The target is the ethyl tert-butyl ether degradation protein EthD from Bacteroidota, possibly just one domain of it.

Target sequence: MLLFFFLTSLNAFSQQSHSDEGLFKIAIMYPNAEGNTFNIEYYKTKHMPYVAAMLGSNLIKYTIEEGLSNVIPGQPLPYMAIGTFYVKNVEDYQKAIGPNITEIRADFANYTNAIPVILISEVVY

Starting nanobody, numbered sequentially along the chain: QVQLVETGGGLVQPGGSLRLSCTASGFPFFYNDMTWYRQAPGKQRELVAVIYWMPDSTNYTDSVRGRFTISRDNTKNMVYLQMNSLKPEDTAVYYCNVNGNDSWGQGTQVTVSS

Folding the sequences together gives this model.
Amino acid sequence: MLLFFFLTSLNAFSQQSHSDEGLFKIAIMYPNAEGNTFNIEYYKTKHMPYVAAMLGSNLIKYTIEEGLSNVIPGQPLPYMAIGTFYVKNVEDYQKAIGPNITEIRADFANYTNAIPVILISEVVY
Amino acid sequence: QVQLVETGGGLVQPGGSLRLSCTASGFPFFYNDMTWYRQAPGKQRELVAVIYWMPDSTNYTDSVRGRFTISRDNTKNMVYLQMNSLKPEDTAVYYCNVNGNDSWGQGTQVTVSS
């Protein structure tokens, strides 16, 4: 009868690096409602790169999320998609977007008929 | 904090024109619907015009439709009200506002009299 000793005393002390702490998030959330549509391929390949280019070095990263499910069974998705910009500075974000908002808004029709809900937040952890 | 500063009011004869301006700060201007309200002495504040950010459109109360034009400059964070064919009934203090927010500026007086 062979006894194997597994020495698994790896104390993986990970001091969690909160690399996004202090960044600001611009979360652009597209509600799911009856009759709303969302073209994720256009959003991913055209719209978001287009807007990201305006933000320059103020932009650290961006993410695009496609809605999977509502946690309440039988309920429709609350959001079809969420696009998020992580920026160093909210004022610089606003200065970049404001002059271009007419063109940015006009491009919405190429991927959605939803009116986004927009949250600006700070990453605190 | 939301700050709104209205200018451009004055005294004008019936049939005249004025252009009101509103400088806005303390919020992401281009993501918000902007409105003009007016308040005549002894009356409640009433909606005059709205400019929506999404979809890009405008609407007016019936008494000003065709005479007043709301517009905005998203680079200067400004809202305008072009008032043409002014009538004595347009006499009021005019205020801009964002989405019905509780913050109000001092307003700008418009007086239309012969």
């Amino acid at each position: 009868m062979l006894l194997f000793f597994f020495l698994t005393s790896l104390n993986a002390f990970s001091q969690q690096s909160h690399s996004d702490e202090g960044l600001f998030k611009i979360a652009i959330m597209y509600p799911n409602a009856e009759g709303n549509t969302f073209n994720i391929e256009y959003y991913k390949t055209k719209h978001m790169p287009y807007v990201a280019a305006m933000l320059g070095s103020n932009l650290i990263k961006y993410t695009i999320e496609e809605g999977l499910s509502n946690v309440i069974p039988g309920q429709p998705l609350p959001y079809m998609a969420i696009g998020t910009f992580y920026v160093k500075n909210v004022e610089d974000y606003q200065k970049a977007i404001g002059p271009n908002i007419t063109e940015i808004r006009a491009d919405f029709a190429n991927y959605t008929n939803a009116i986004p809900v927009i949250l600006i937040s700070e990453v605190v952890y | 904090q939301v700050q709104l500063v209205e200018t451009g009011g004055g005294l004008v004869q019936p049939g005249g024109s004025l252009r009101l301006s509103c400088t806005a700060s303390g919020f992401p201007f281009f993501y918000n619907d902007m409105t003009w309200y007016r308040q005549a002495p002894g009356k409640q504040r009433e909606l005059v015009a709205v400019i929506y950010w999404m979809p890009d459109s405008t609407n007016y109360t019936d008494s000003v439709r065709g005479r007043f034009t709301i517009s905005r400059d998203n680079t200067k964070n400004m809202v305008y009200l072009q008032m043409n064919s002014l009538k004595p009934e347009d006499t009021a203090v005019y205020y801009c506002n964002v989405n019905g927010n509780d913050s109000w500026g001092q307003g700008t007086q418009v007086t239309v009299s012969s």

All structures and outcomes here are computed, with each change judged from a predicted interface rather than an experiment.

The first variant combines P28R, F30L and Y31E in CDR1 with P55R in CDR2. P28 rests on target Q94, F30 lies along the target's helical residues Q94, I97, G98 and I101, and P55 grazes target I115. Y31 hydrogen-bonds to target Y93 and packs against I118. This is expected to be a much weaker binder, and it has no reliable pose. Adding charges beside a largely nonpolar surface may be costly, but no single substitution can be blamed.

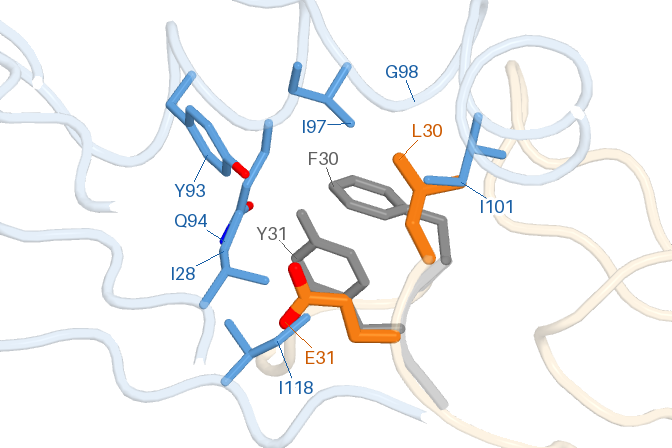
Y31E and F30L overlaid on the earlier pose near target Y93, I97, I101 and I118, with old side chains gray, new ones orange and target residues blue. In every panel, a dashed line is a polar contact in that particular model; some don't hold up in repeat predictions, and the text doesn't count them.

F30S with Y31F changes the ring on the target helix and the tyrosine bonded to target Y93. The pair is predicted to diminish binding, and the placement becomes uncertain. Lost packing, the lost hydroxyl or both could be responsible.

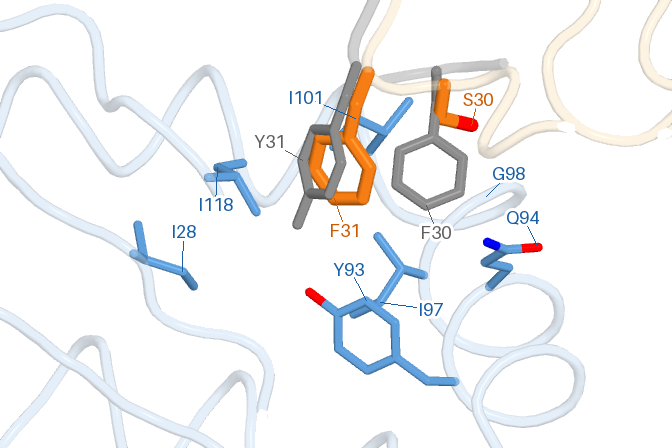
Y31F and F30S beside target Y93, I97, I101 and I118.

N32Y replaces a CDR1 asparagine that has no stable contact with the target. It is predicted to be harmful. No dependable pose emerges, and the contacts offer no explanation.

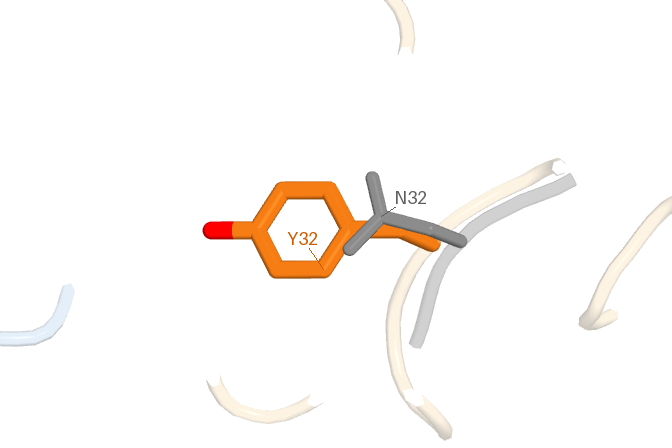
N32Y, with no target residue close enough to draw.

F30W enlarges the ring that sits against target Q94, I97, G98 and I101. The result is expected to be a weaker binder, with no settled pose. The indole may be too bulky for this patch of helix.

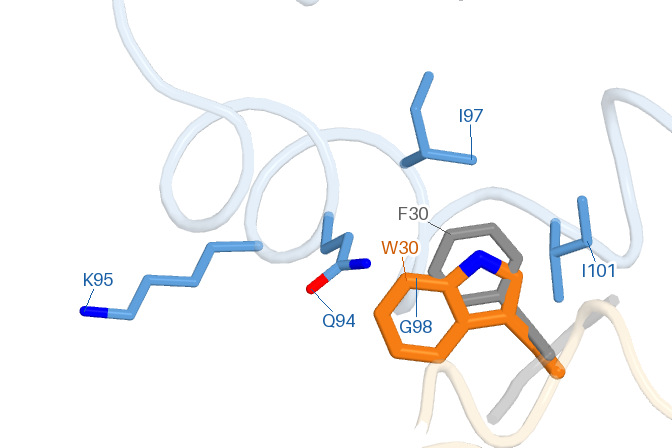
F30W beside target Q94, I97, G98 and I101.

F30G removes that ring entirely, while D56E lengthens a CDR2 aspartate that forms a salt bridge with target R105. Together they are predicted to diminish binding sharply, leaving no trustworthy pose. Since glutamate keeps the charge, the missing ring is the likelier cause, though the two are not separated.

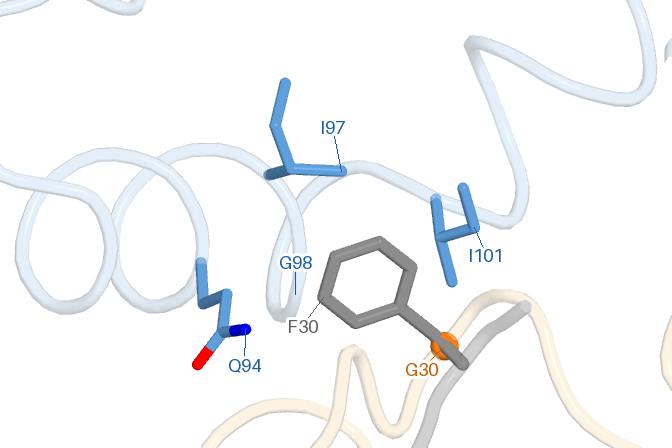
F30G beside target Q94, I97, G98 and I101.

F30Y adds only a hydroxyl to the ring on the target helix. It is predicted to be harmful, and the complex is no longer modelled with confidence. A polar tip may fit poorly near target I97 and I101.

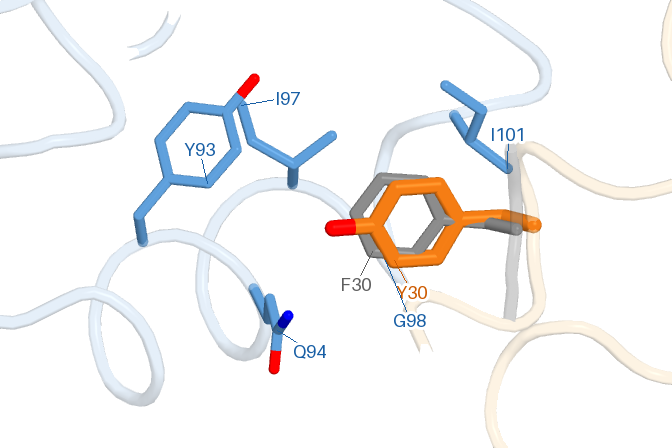
F30Y beside target Y93, Q94, I97 and I101.

N32Y returns with D102S in CDR3, neither original residue being in steady touch with the target. A weaker binder is expected, again without a reliable pose. D102S does not rescue the tyrosine, and the contacts do not say why.

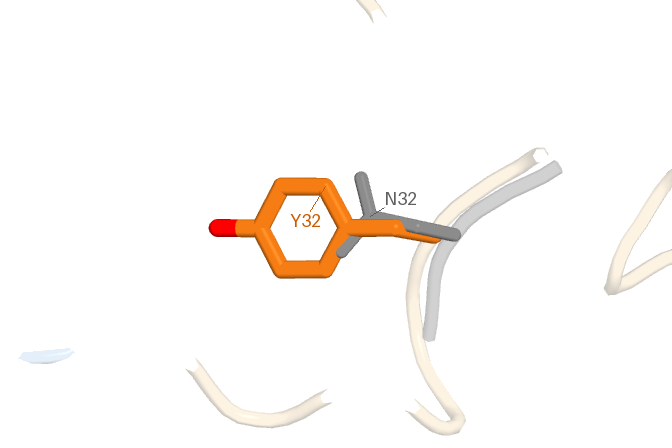
N32Y in the variant with D102S, with no target residue near enough to show.

M54F and P55E alter neighbors in CDR2. M54 packs against target R105, F108 and I115, while P55 only brushes I115. The combination is predicted to diminish binding and leaves the pose unresolved. Replacing proline could loosen the loop, but the phenylalanine's share is unknown.

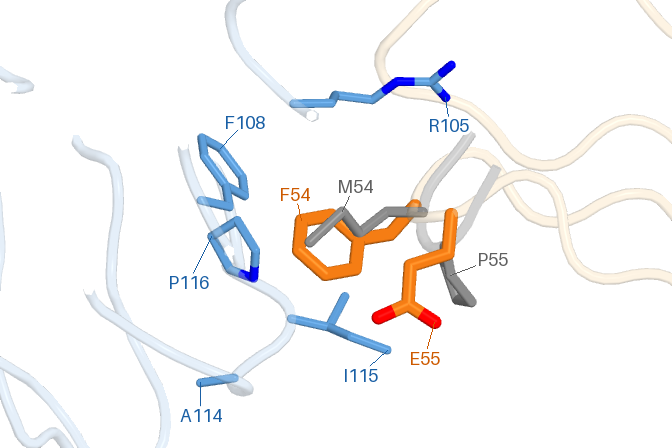
M54F and P55E near target R105, F108, I115 and P116.

Y31K puts a lysine in place of the ring that bonds to target Y93 and leans on I118. This substitution is predicted to be very harmful, with no credible pose. A flexible, charged chain probably cannot replace a flat polar ring in these greasy surroundings.

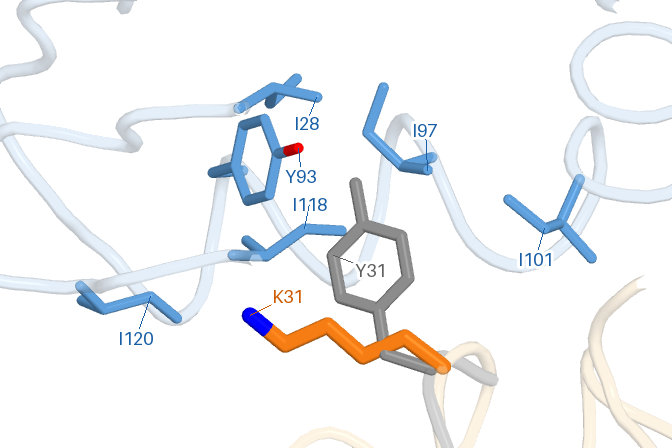
Y31K overlaid on the earlier pose near target Y93, I97, I101 and I118.

Another variant of the starting design joins N32Y and M54F with N99R and D102S in CDR3. Of the original residues, only M54 holds steady contacts, with target R105, F108 and I115. The set is predicted to boost binding and becomes the current lead. F54 keeps those partners and adds target P116, Y32 grazes target I120, and both CDR3 residues remain without stable contacts. Binder F27 gains a backbone hydrogen bond to target Q94, P28 reaches target V90 and W53 packs on target R105, while binder D56, N74 and T75 lose some packing. A ring at 54 plausibly fills its site better. Still, every substitution here except N99R has appeared in a variant that fared worse, so none can take sole credit.

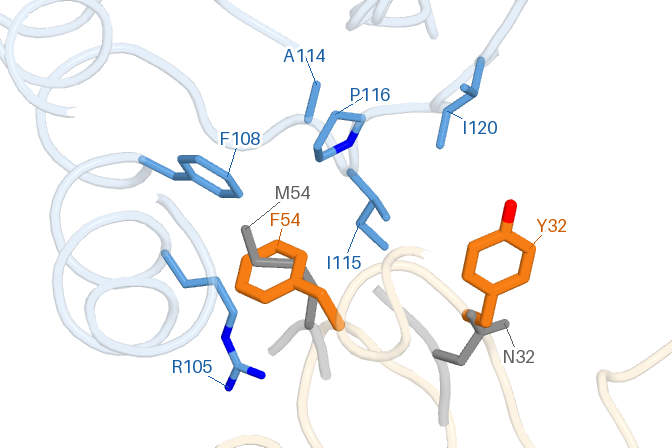
M54F and N32Y with target R105, F108, I115, P116 and I120.

In the current lead, F54V shrinks the side chain spanning target R105, F108, I115 and P116. The variant is expected to be a weaker binder. V54 retains R105 and F108 but loses the loop residues I115 and P116, which suggests that this position needs enough reach to bridge helix and loop.

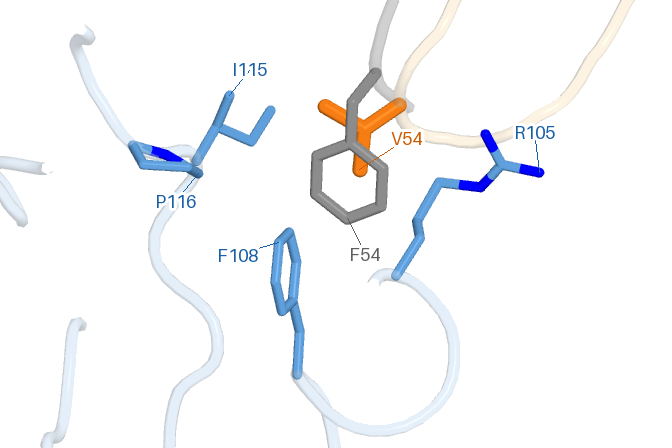
F54V beside target R105, F108, I115 and P116.

F29E and F30Y change a CDR1 ring that just brushes target Q94 and its neighbor on the target helix. They are predicted to diminish binding greatly, and no firm pose remains. F30Y was unfavorable by itself earlier, so the glutamate's contribution is unclear.

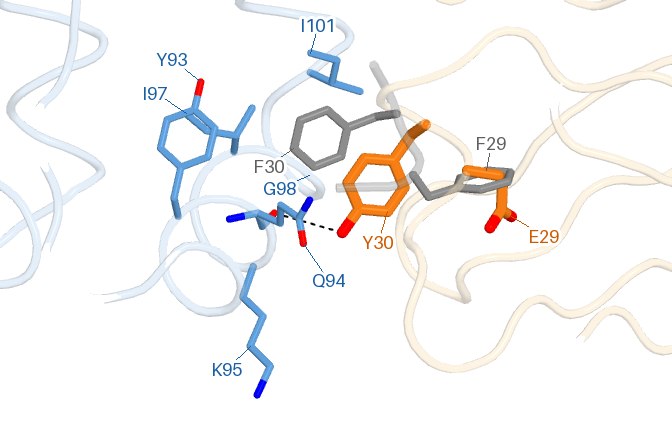
F30Y and F29E near target Q94, K95, I97 and I101.

F29S alone puts a small polar residue at that glancing contact with target Q94. It is predicted to be helpful and is carried into the current lead. S29 has no lasting target contact, but framework N74 now makes a backbone hydrogen bond to target Q94 and packs on G98 and I101, while binder F27 loses its bond to Q94. Removing a little-used ring may let the framework settle against the helix.

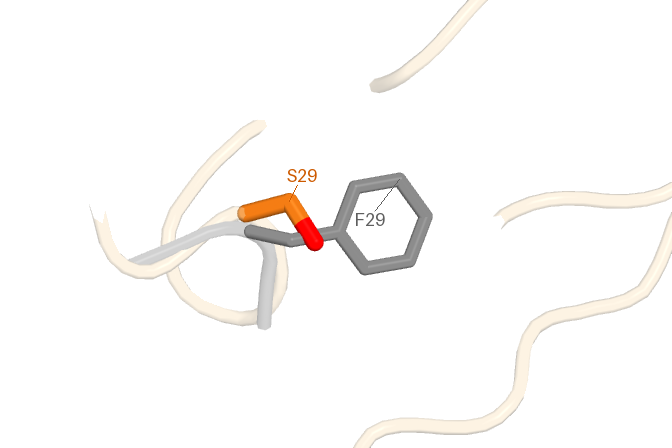
F29S, with no target residue within drawing range.

F30S makes the same exchange one position along, where the ring covers target Q94, I97, G98 and I101. A far weaker binder is expected, with no dependable placement. Unlike its neighbor, F30 appears to supply essential nonpolar packing.

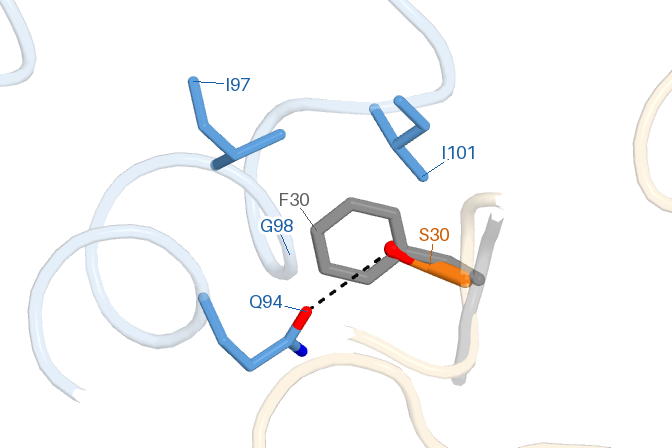
F30S beside target Q94, I97, G98 and I101.

G26S, P28A, F54W and D56Q come as a group. G26 skims target V90, P28 packs on target V90, Q94 and I120, F54 spans target R105, F108, I115 and P116, and D56 pairs with target R105. The group is predicted to be strongly harmful. S26 has no steady contact, A28 only grazes Q94 and I120, W54 keeps the same partners, and Q56 trades the salt bridge for a hydrogen bond. Binder N77 also takes over from N74 in bonding to target Q94. Lost proline packing is one plausible cause among several.

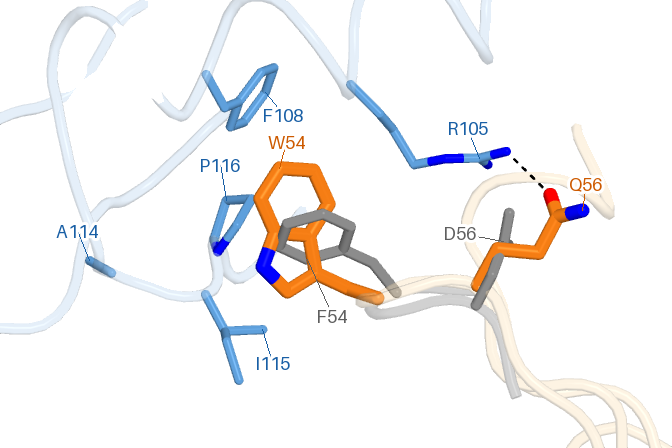
F54W and D56Q beside target R105, F108, I115 and P116.

G26L, F30V, W53R and F54I alter the light touch on target V90 and three interface rings. F30 and F54 occupy their usual sites, while W53 packs on target R105, P116 and I118 and makes a backbone hydrogen bond to R105. Binding is predicted to diminish severely, with no convincing pose. Much aromatic surface disappears at once, and R53 may also repel target R105.

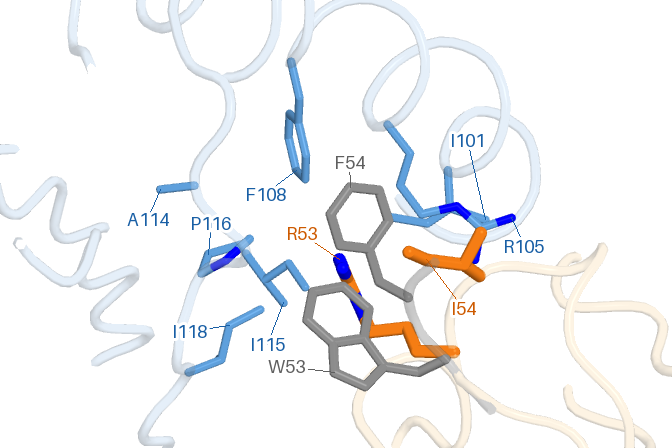
F54I and W53R overlaid on the earlier pose near target R105, F108, P116 and I118.

W53P changes only the tryptophan lying across target R105, P116 and I118. This is expected to be a much weaker binder. P53 keeps the backbone hydrogen bond to R105 but none of the packing. Binder D56 loses its salt bridge, while F30 gains a backbone bond to R105. Backbone bonds apparently cannot make up for the broad indole, and proline may also distort the loop.

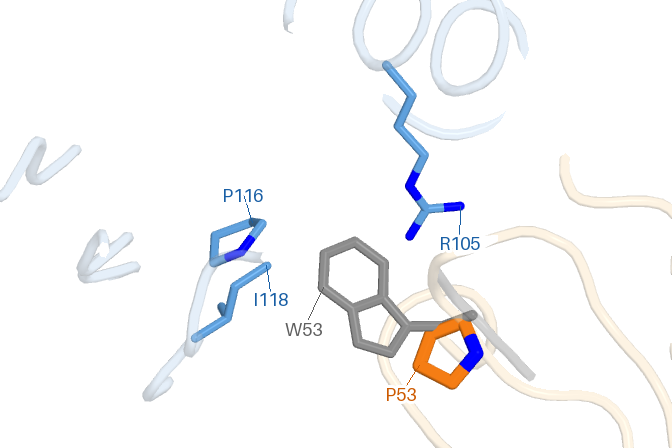
W53P beside target R105, P116 and I118.

G26K and Y31H both fall in CDR1. G26 skims target V90, and Y31, in the current lead, hydrogen-bonds to target Y93 and packs on Y93, I101 and I118. The pair is predicted to boost binding and is kept. K26 still only skims V90, whereas H31 hydrogen-bonds to both Y93 and R105 and stays packed on Y93 and I118. Binder P28 adds packing on target Y93 and F30 gains a backbone bond to target R105, although F54 loses target P116 and D56 loses its salt bridge. A compact ring with two polar nitrogens seems well suited to linking Y93 and R105, but histidine was not tested without K26.

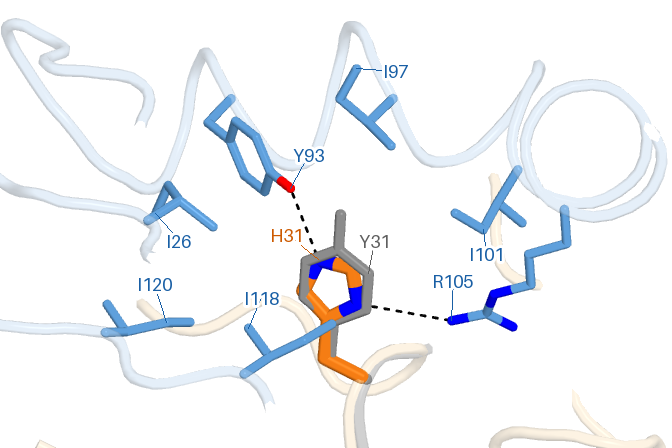
Y31H among target Y93, I101, R105 and I118.

This last variant is the best overall and is expected to be a much stronger binder than the start, with a confidently modelled interface. It carries G26K, F29S, Y31H, N32Y, M54F, N99R and D102S.

Final sequence: QVQLVETGGGLVQPGGSLRLSCTASKFPSFHYDMTWYRQAPGKQRELVAVIYWFPDSTNYTDSVRGRFTISRDNTKNMVYLQMNSLKPEDTAVYYCNVRGNSSWGQGTQVTVSS

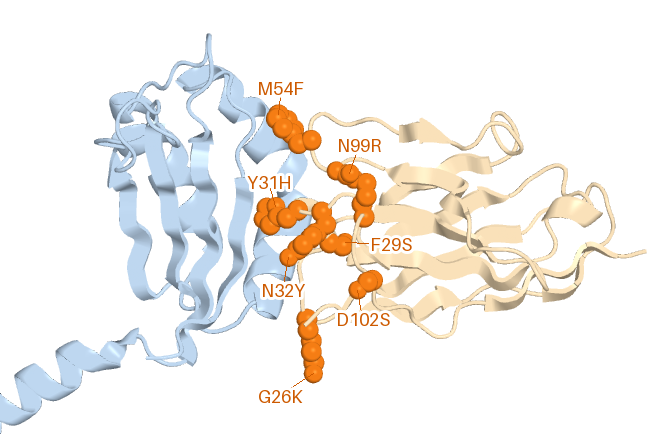
The whole final complex, with the target pale blue, the binder pale orange and side chains that differ from the start as orange spheres.

For this target, the predictions favor an interface carried by CDR1 and CDR2. Keep phenylalanine at binder position 30 against target Q94, I97, G98 and I101, since smaller, larger and more polar replacements all fared worse. Keep W53 across target R105, P116 and I118, and a large nonpolar side chain such as phenylalanine at 54 to reach target F108 and I115. Position 31 appears to want a hydrogen-bonding ring beside target Y93, with histidine also reaching R105.

Binder P28 and framework N74, T75 and N77 add supporting contacts along the target helix. Position 29 does better with serine than phenylalanine, and the D56 salt bridge appears dispensable. The predictions argue against lysine or glutamate at 31 and against shrinking the rings at 30, 53 and 54.